A proline in a loop, flanked by alanine and valine, gives this site a small nonpolar landmark. The target is an OmpR/PhoB-type domain-containing protein from an unclassified Azospirillum, possibly just one domain of it, and the binder is a nanobody.

Target sequence: MEGVLSLGVFGLPHRQLEAVRAGAFELLDVSPDQAAAAPVAAFLLGWDGQAPAAARRVRGAGYGGPLIAALDGHNVDAIAAALAHGCDDAQAFPLHPRELAARIAAIRRRAAPPLRTRVRCGRLEIGRDGSDPLVDGKPLKVSPNCAKVLGIVAAARHPVPLPRIATALYGDDPPPSKTVNTYLCMLRSIMAAATGEDGWLALHDGGYVLHRPVG

Starting nanobody: QVQLQESGGGLVQAGGSLRLSCAVSGSSISRLNMGWYRQAPGKQREFVASISFEGNTNYRDSVKGRFTISRDNAKNTVYLQMNSLKPEDTAVYYCNAWPPDLLGLGFGYNYWGQGTQVTVSS

Predicted structure:
């Protein structure tokens, strides 16, 4: 059987899902806490009074894919809240399935930088190919695993939990997450020493991000 | 081409047990996350259990303690042991497989079996 795009859904009433059911999607009823474990191409979140907390739970659980708020109509406060709490888009539903597919693809394109593109974060340049990171154009010598950890975090659009970093680094047979935490500690020290600034690798909502330090 | 074939469904009385199997061809499951979902008429397909390629398991709250997912990489098969079955567990049960999301961009396509009917009579 050929592959199918699955959409996680939570908190959407039946009327909002009518058009999407007619599309070539498999709809999965998935709670926010389980979003990272679900095999979904995108997660649709019905936008009500509890939705900001649910959106943060989705991201806090480690879900880094497209997250779209499903609104009942135009609502500037709801749109702003959705985007502020980690949604990539906020749209009135029902939404035509071809439009939904196009918006998911657009979110994924923005998230998937070109293979040869280096990530820039202030004074840092970080390769996705495992090359040494650059500070002000000069190589920062780190172990190959440290360089890979930095590249994994830098390439992600959303915070990366330790288990996800371990999986990305080691694949099928990751060591205990304690080993990954050691690399993150070493990176924080090396980056602080090289730049004179702390905060390049920050913990947000249960995952690590690459941030330009404030200060 | 990854293909999944479920077996082991059937009719069982409340309180009974069933063991579902999902045989996978076209790829080794050692590199795949595996899961069980179920769908009752008129409802969206809902999560039941998953087991990552690392062996980490997750369960829907309503089945915790009653259902156990396991994998046998040598037989390229995943199992769902269902104990203490209730009428509300009645559904078509689907096995699925998907690769790890190593970049955190969300999952792409995943693969589904054809489903096996589980009916729990009162």
């Amino acid at each position: 059987m050929e592959g199918v795009l699955s959409l996680g859904v939570f908190g959407l009433p039946h009327r909002q899902l009518e058009a999407v059911r007619a599309g070539a999607f498999e709809l999965l009823d998935v709670s926010p806490d389980q979003a990272a474990a679900a095999p979904v191409a995108a997660f649709l979140l019905g936008w009500d009074g509890q939705a900001p907390a649910a959106a943060r739970r989705v991201r806090g659980a480690g879900y880094g894919g497209p997250l779209i708020a499903a609104l009942d109509g135009h609502n500037v406060d709801a749109i702003a809240a959705a985007l502020a709490h980690g949604c990539d888009d906020a749209q009135a539903f029902p939404l035509h399935p071809r439009e939904l597919a196009a918006r998911i693809a657009a979110i994924r394109r923005r998230a998937a930088p070109p293979l040869r593109t280096r990530v820039r974060c202030g004074r840092l340049e970080i390769g996705r190919d495992g090359s040494d990171p650059l500070v002000d154009g000069k190589p920062l010598k780190v172990s190959p695993n440290c360089a890979k950890v930095l590249g994994i975090v830098a390439a992600a659009r959303h915070p990366v939990p330790l288990p996800r970093i371990a999986t990305a680094l080691y694949g099928d047979d990751p060591p205990p997450s304690k080993t990954v935490n050691t690399y993150l500690c070493m990176l924080r020290s090396i980056m602080a020493a090289a730049t004179g600034e702390d905060g390049w690798l920050a913990l947000h909502d249960g995952g690590y991000v690459l941030h330009r330090p404030v200060g | 081409q990854v293909q999944l074939q479920e077996s082991g469904g059937g009719l069982v009385q409340a309180g009974g047990s069933l063991r579902l199997s999902c045989a996978v061809s076209g790829s080794s499951i050692s590199r795949l996350n595996m899961g069980w979902y179920r769908q009752a008429p008129g409802k969206q397909r809902e999560f039941v259990a998953s087991i990552s390629f690392e062996g980490n398991t997750n369960y829907r709250d309503s089945v915790k303690g009653r259902f156990t997912i396991s994998r046998d990489n040598a037989k390229n098969t995943v199992y769902l042991q269902m104990n203490s079955l209730k009428p509300e567990d009645t559904a078509v049960y689907y096995c699925n497989a998907w690769p790890p999301d190593l970049l955190g961009l969300g999952f792409g396509y995943n693969y589904w079996g054809q489903g096996t009917q589980v009916t729990v009579s009162s």

Numbering is sequential along each chain, without an antibody scheme. All structures are computed, and each outcome is a forecast of how binding changes, with no measurement behind it.

That proline is target P39. The nanobody's CDR3 loop lies against it and target residues 2 to 6, while its framework meets target residues 26 to 29. Each candidate makes swaps in the parent, the best nanobody so far, and is compared with it.

Candidate 1: what comes of G to S at position 104 and F to L at position 107, both in CDR3? The glycine grazes target G64 and G65, and the phenylalanine grazes target P39, V40, A41 and R108.

Prediction: Computed affinity decreases, and no reliable pose emerges. The loop may need glycine's flexibility at 104, but either swap could be responsible.

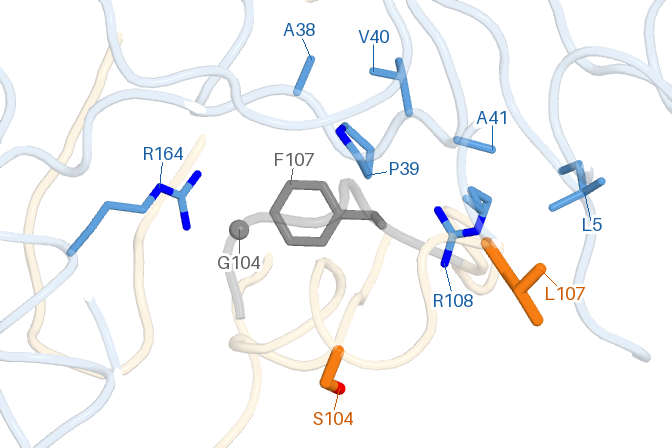
Swaps at 104 and 107 on the parent's pose near target P39 and R108, with old side chains gray, new ones orange and target residues blue. Each close-up shows one of several predicted models, with close polar atoms joined by dashes; only those that persist from model to model count as bonds in the text.

Candidate 2: how do L to M at position 103 and N to M at position 110 fare? In CDR3, the leucine brushes target A156, while the asparagine rests on target P39 and hydrogen-bonds with V4, S6 and P39.

Prediction: Modelled affinity decreases, and the pose is uncertain. Methionine cannot reproduce asparagine's side-chain hydrogen bonds, which may contribute.

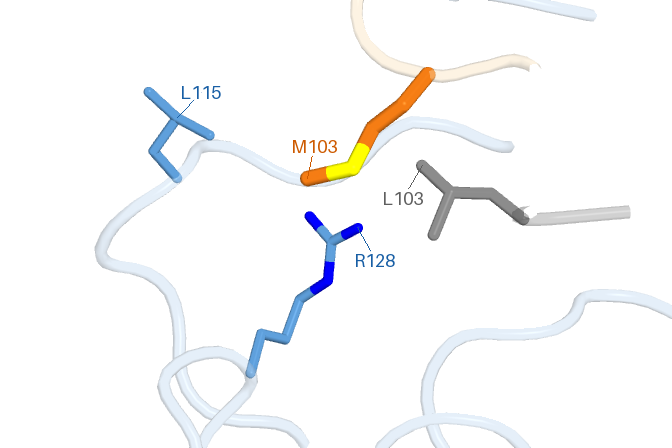
L to M at position 103 on the parent's pose, near target L115 and R128.

Candidate 3: what about L to T at position 105 and Y to V at position 109, in CDR3? The leucine touches target A111 and has a backbone hydrogen bond to R108. The tyrosine covers target G3, V4 and L5.

Prediction: The pair decreases predicted affinity and leaves no dependable pose. Both replacements are shorter and probably cover less of the target.

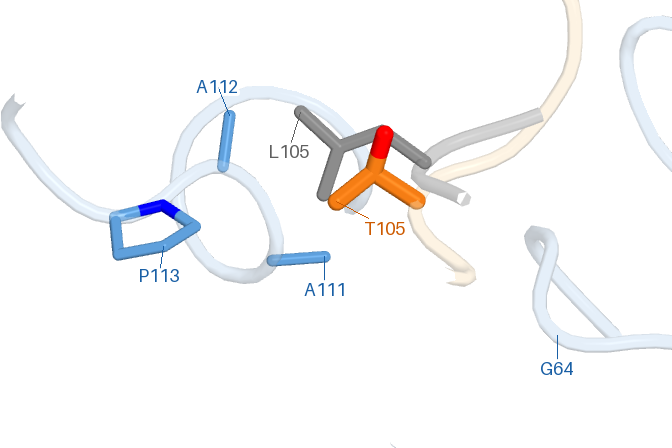
L to T at position 105, near target A111 and A112.

Candidate 4: what follows from R to L at position 31, in CDR1, and G to S at position 106, in CDR3? The arginine has no lasting contact, and the glycine skims target V40 and R108.

Prediction: Expected affinity is about the same, so the parent stays. The pose shifts, and binder S106 hydrogen-bonds to the target's V40 backbone while binder L105 loses its bond to target R108. Gain and loss may cancel.

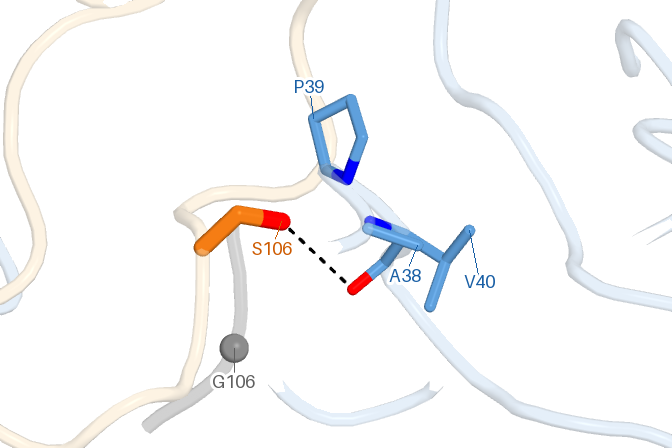
G to S at position 106, near target P39 and V40.

Candidate 5: what do G to T at position 106 and N to W at position 110 do? The glycine lightly meets target V40 and R108, and the asparagine bonds with target V4, S6 and P39.

Prediction: Computed affinity decreases sharply, with no trustworthy pose. Tryptophan may be too bulky here, though branched threonine could also strain the loop.

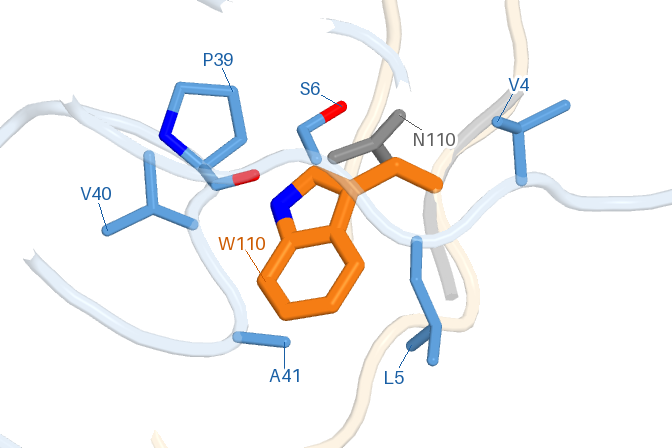
N to W at position 110 on the parent's pose, near target V4, S6 and P39.

Candidate 6: what if N to W at position 110 comes instead with F to N at position 53, in CDR2? The asparagine at 110 has the same partners, and the phenylalanine has no steady one.

Prediction: Modelled affinity decreases, and the pose is unresolved. Two losses sharing tryptophan cast suspicion on it, without isolating it.

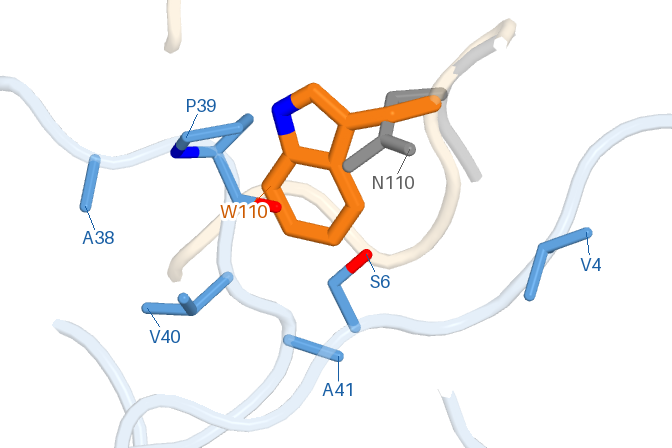
N to W at position 110 on the parent's pose, near target S6, A38 and P39.

Candidate 7: how do S to F at position 30, in CDR1, and F to S at position 107 compare with the parent? The serine makes no regular contact, and the phenylalanine only brushes target residues 39 to 41 and R108.

Prediction: Expected affinity increases, and both swaps carry forward. In a shifted pose, binder S107 sits against target P39 and V40, with backbone hydrogen bonds to V40 and R108. Binder F30 finds no partner, so the likelier explanation is that a smaller residue at 107 lets the backbones meet.

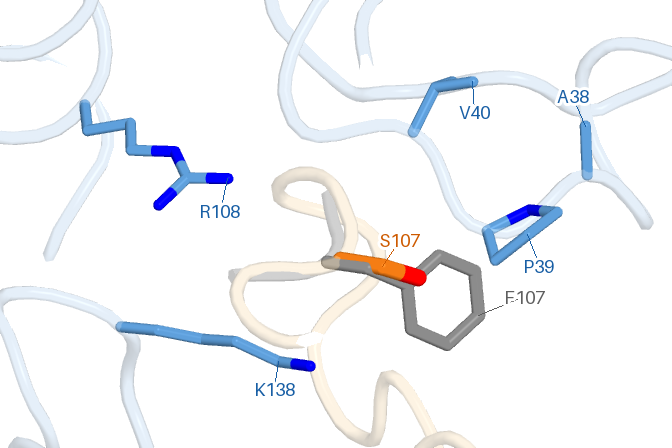
F to S at position 107, near target P39, V40 and R108.

Candidate 8: what happens with L to S at position 32, in CDR1, and L to V at position 103? Neither leucine consistently touches the target.

Prediction: There is a decrease in computed affinity. Neither replacement makes steady contact either, so contacts do not explain it.

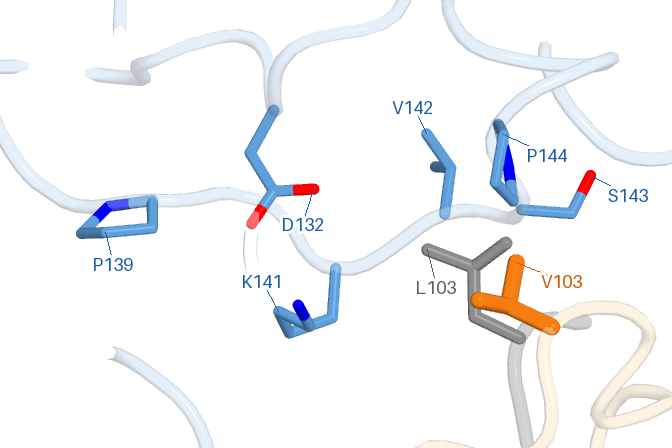
L to V at position 103, near target K141 and V142.

Candidate 9: what does L to A at position 105 do alone? In this parent, the leucine leans on target A112.

Prediction: Modelled affinity decreases. Alanine loses the contact and the pose moves, breaking the backbone bonds from binder G104 to target G65 and from binder S107 to target V40. Leucine's nonpolar reach may brace the surrounding loop.

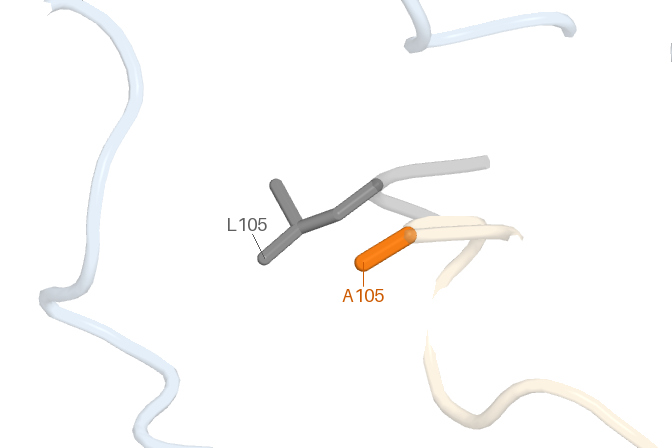
L to A at position 105, with no target residue close enough to draw.

Candidate 10: what about Y to I at position 111? This CDR3 tyrosine lies against target E2 and G3.

Prediction: The swap increases predicted affinity and joins the parent. Isoleucine has no steady contact, but the pose shifts and binder G108 gains a backbone-to-backbone hydrogen bond with target S6. Removing the ring may allow a pairing that outweighs some lost packing on target P39 and E26.

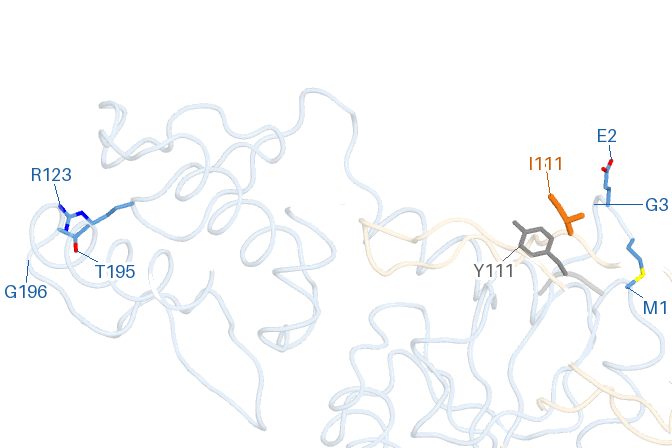
Y to I at position 111, near target M1, E2 and G3.

Candidate 11: how does W to H at position 98 fare? This CDR3 tryptophan rests on target P39.

Prediction: Computed affinity decreases. Histidine still meets the proline, but the pose moves and binder G108 loses its bond to target S6. Aromatic faces suit proline rings, and the broader one may position the loop better.

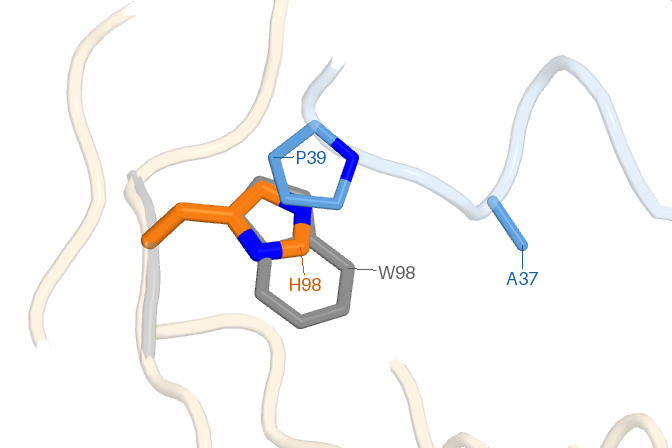
W to H at position 98, near target A37 and P39.

Candidate 12: what comes of G to P at position 106 and N to S at position 110? The glycine has a backbone hydrogen bond to target R108, and the asparagine now only rests on target P39.

Prediction: Expected affinity increases, making this the parent. Binder P106 keeps the bond, while S110 keeps the packing and pairs backbones with target V4. Binder P99 and I111 gain contact with target M1, and binder L105 with target R108. Proline may stiffen the loop and serine may fit more closely, but their effects cannot be separated.

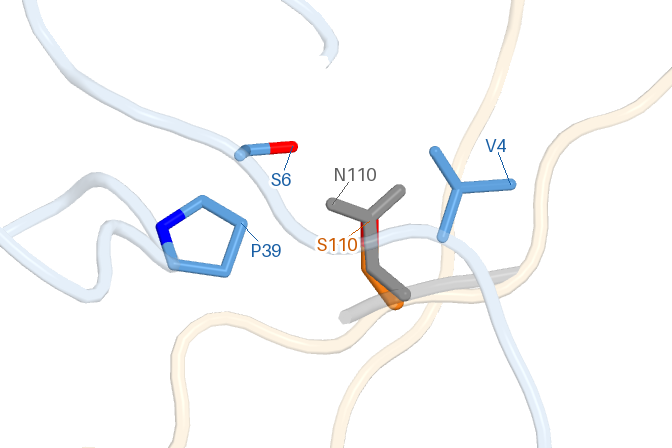
N to S at position 110, near target V4, S6 and P39.

Candidate 13: what do R to G at position 31 and Y to D at position 109 do? The arginine now touches target P163, and the tyrosine still covers target G3, V4 and L5.

Prediction: Modelled affinity decreases steeply, and no credible pose remains. A short, charged aspartate probably suits that nonpolar stretch poorly, though losing the arginine may also matter.

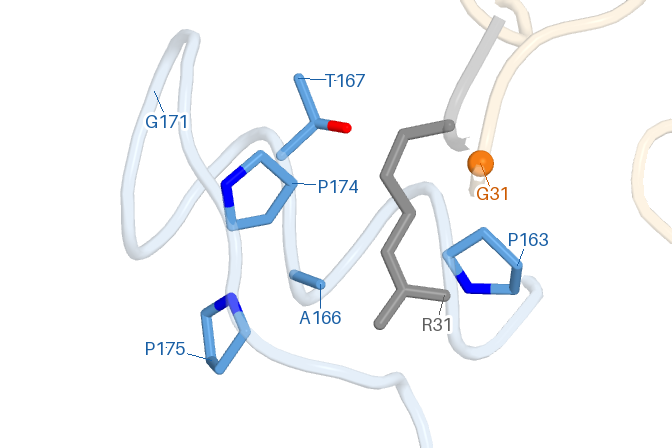
R to G at position 31, near target P163 and T167.

Candidate 14: what follows from S to N at position 27, in CDR1, and P to F at position 106? The serine has no stable contact, and the proline's backbone bonds to target R108.

Prediction: Together they decrease computed affinity. Binder F106 keeps the bond and adds packing on target G64, G65, P66 and R108, but the pose shifts, pulling binder P99 off target M1 and binder I111 off M1 and E2. The new contacts apparently fail to compensate.

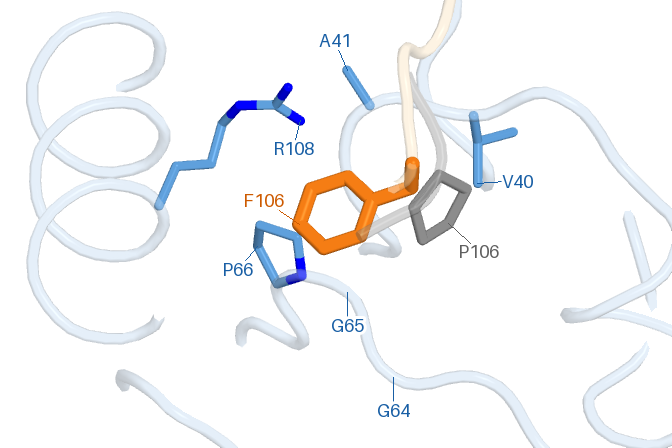
P to F at position 106, near target G64, G65, P66 and R108.

Candidate 15: what about P to Y at position 99, in CDR3, and S to W at position 110? The proline touches target M1, while the serine bonds with target V4 and meets P39.

Prediction: A large decrease in expected affinity follows, with no settled pose. Crowding at 110 is again plausible, and the tyrosine may add to it.

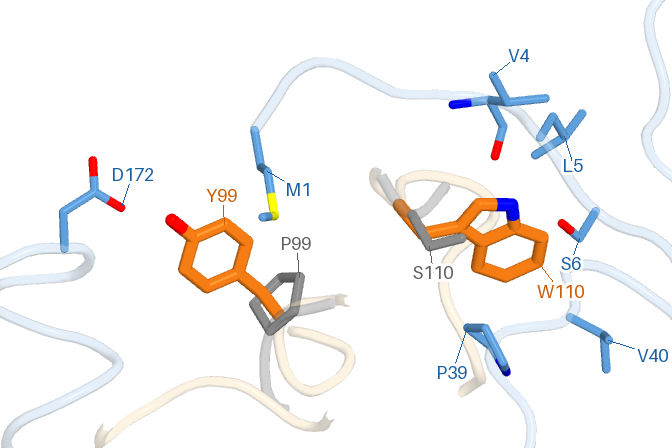
Swaps at 99 and 110 on the parent's pose, near target M1, V4 and P39.

Candidate 16: how do E to L at position 54, in CDR2, and Y to N at position 109 fare? The glutamate has no regular partner, and the tyrosine spans target G3, V4 and L5.

Prediction: Computed affinity decreases greatly. Binder N109 only skims that stretch, and L54 stays unengaged. In the shifted pose, binder G104 bonds with target G64, but binder L102 leaves target R164. Loss of the ring's broad surface is the likeliest cause.

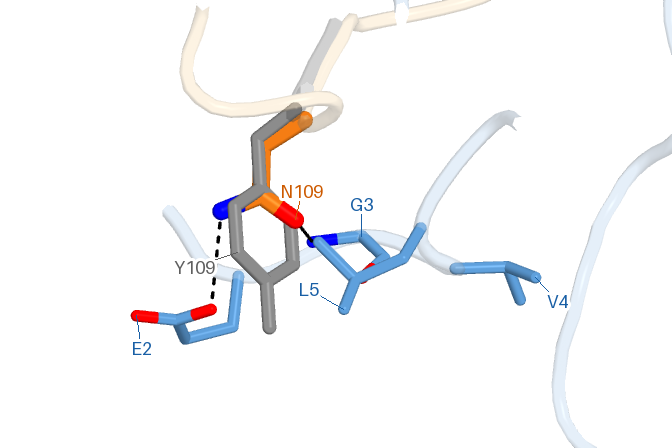
Y to N at position 109, near target G3, V4 and L5.

The best design overall is candidate 12, with predicted affinity far above the start. It carries S to F at position 30, G to P at 106, F to S at 107, N to S at 110 and Y to I at 111.

Final nanobody: QVQLQESGGGLVQAGGSLRLSCAVSGSSIFRLNMGWYRQAPGKQREFVASISFEGNTNYRDSVKGRFTISRDNAKNTVYLQMNSLKPEDTAVYYCNAWPPDLLGLPSGYSIWGQGTQVTVSS

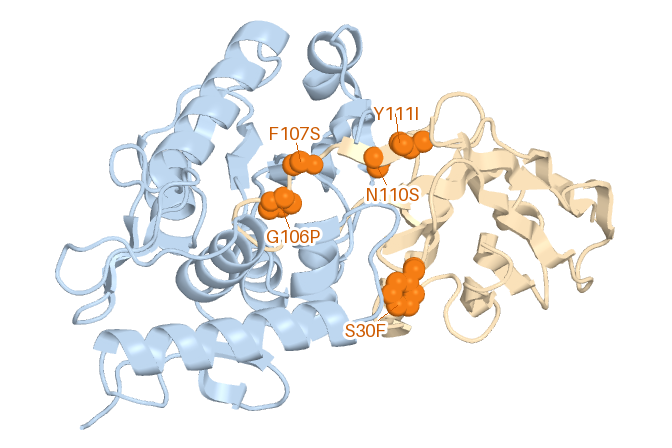
The final complex, with the target pale blue, the binder pale orange and changed side chains as orange spheres.

The predictions favor a CDR3 whose backbone comes close enough to hydrogen-bond with target V4, S6 and R108. On the binder, that goes with small serines at 107 and 110, proline at 106 and isoleucine in place of tyrosine at 111, though only the last is tested alone.

They also favor keeping large side chains beside those bonds: binder W98 on target P39, binder Y109 across target G3 to L5, and binder L105 against target R108. The framework supplies another patch, untested by swaps, where binder Y37, R45 and W112 meet target L28 and binder R45 forms a salt bridge with target E26.

The predictions argue against shrinking binder positions 98 and 105. On the less direct evidence of paired swaps, they also discourage short residues at 109, phenylalanine at 106, and methionine or tryptophan at 110.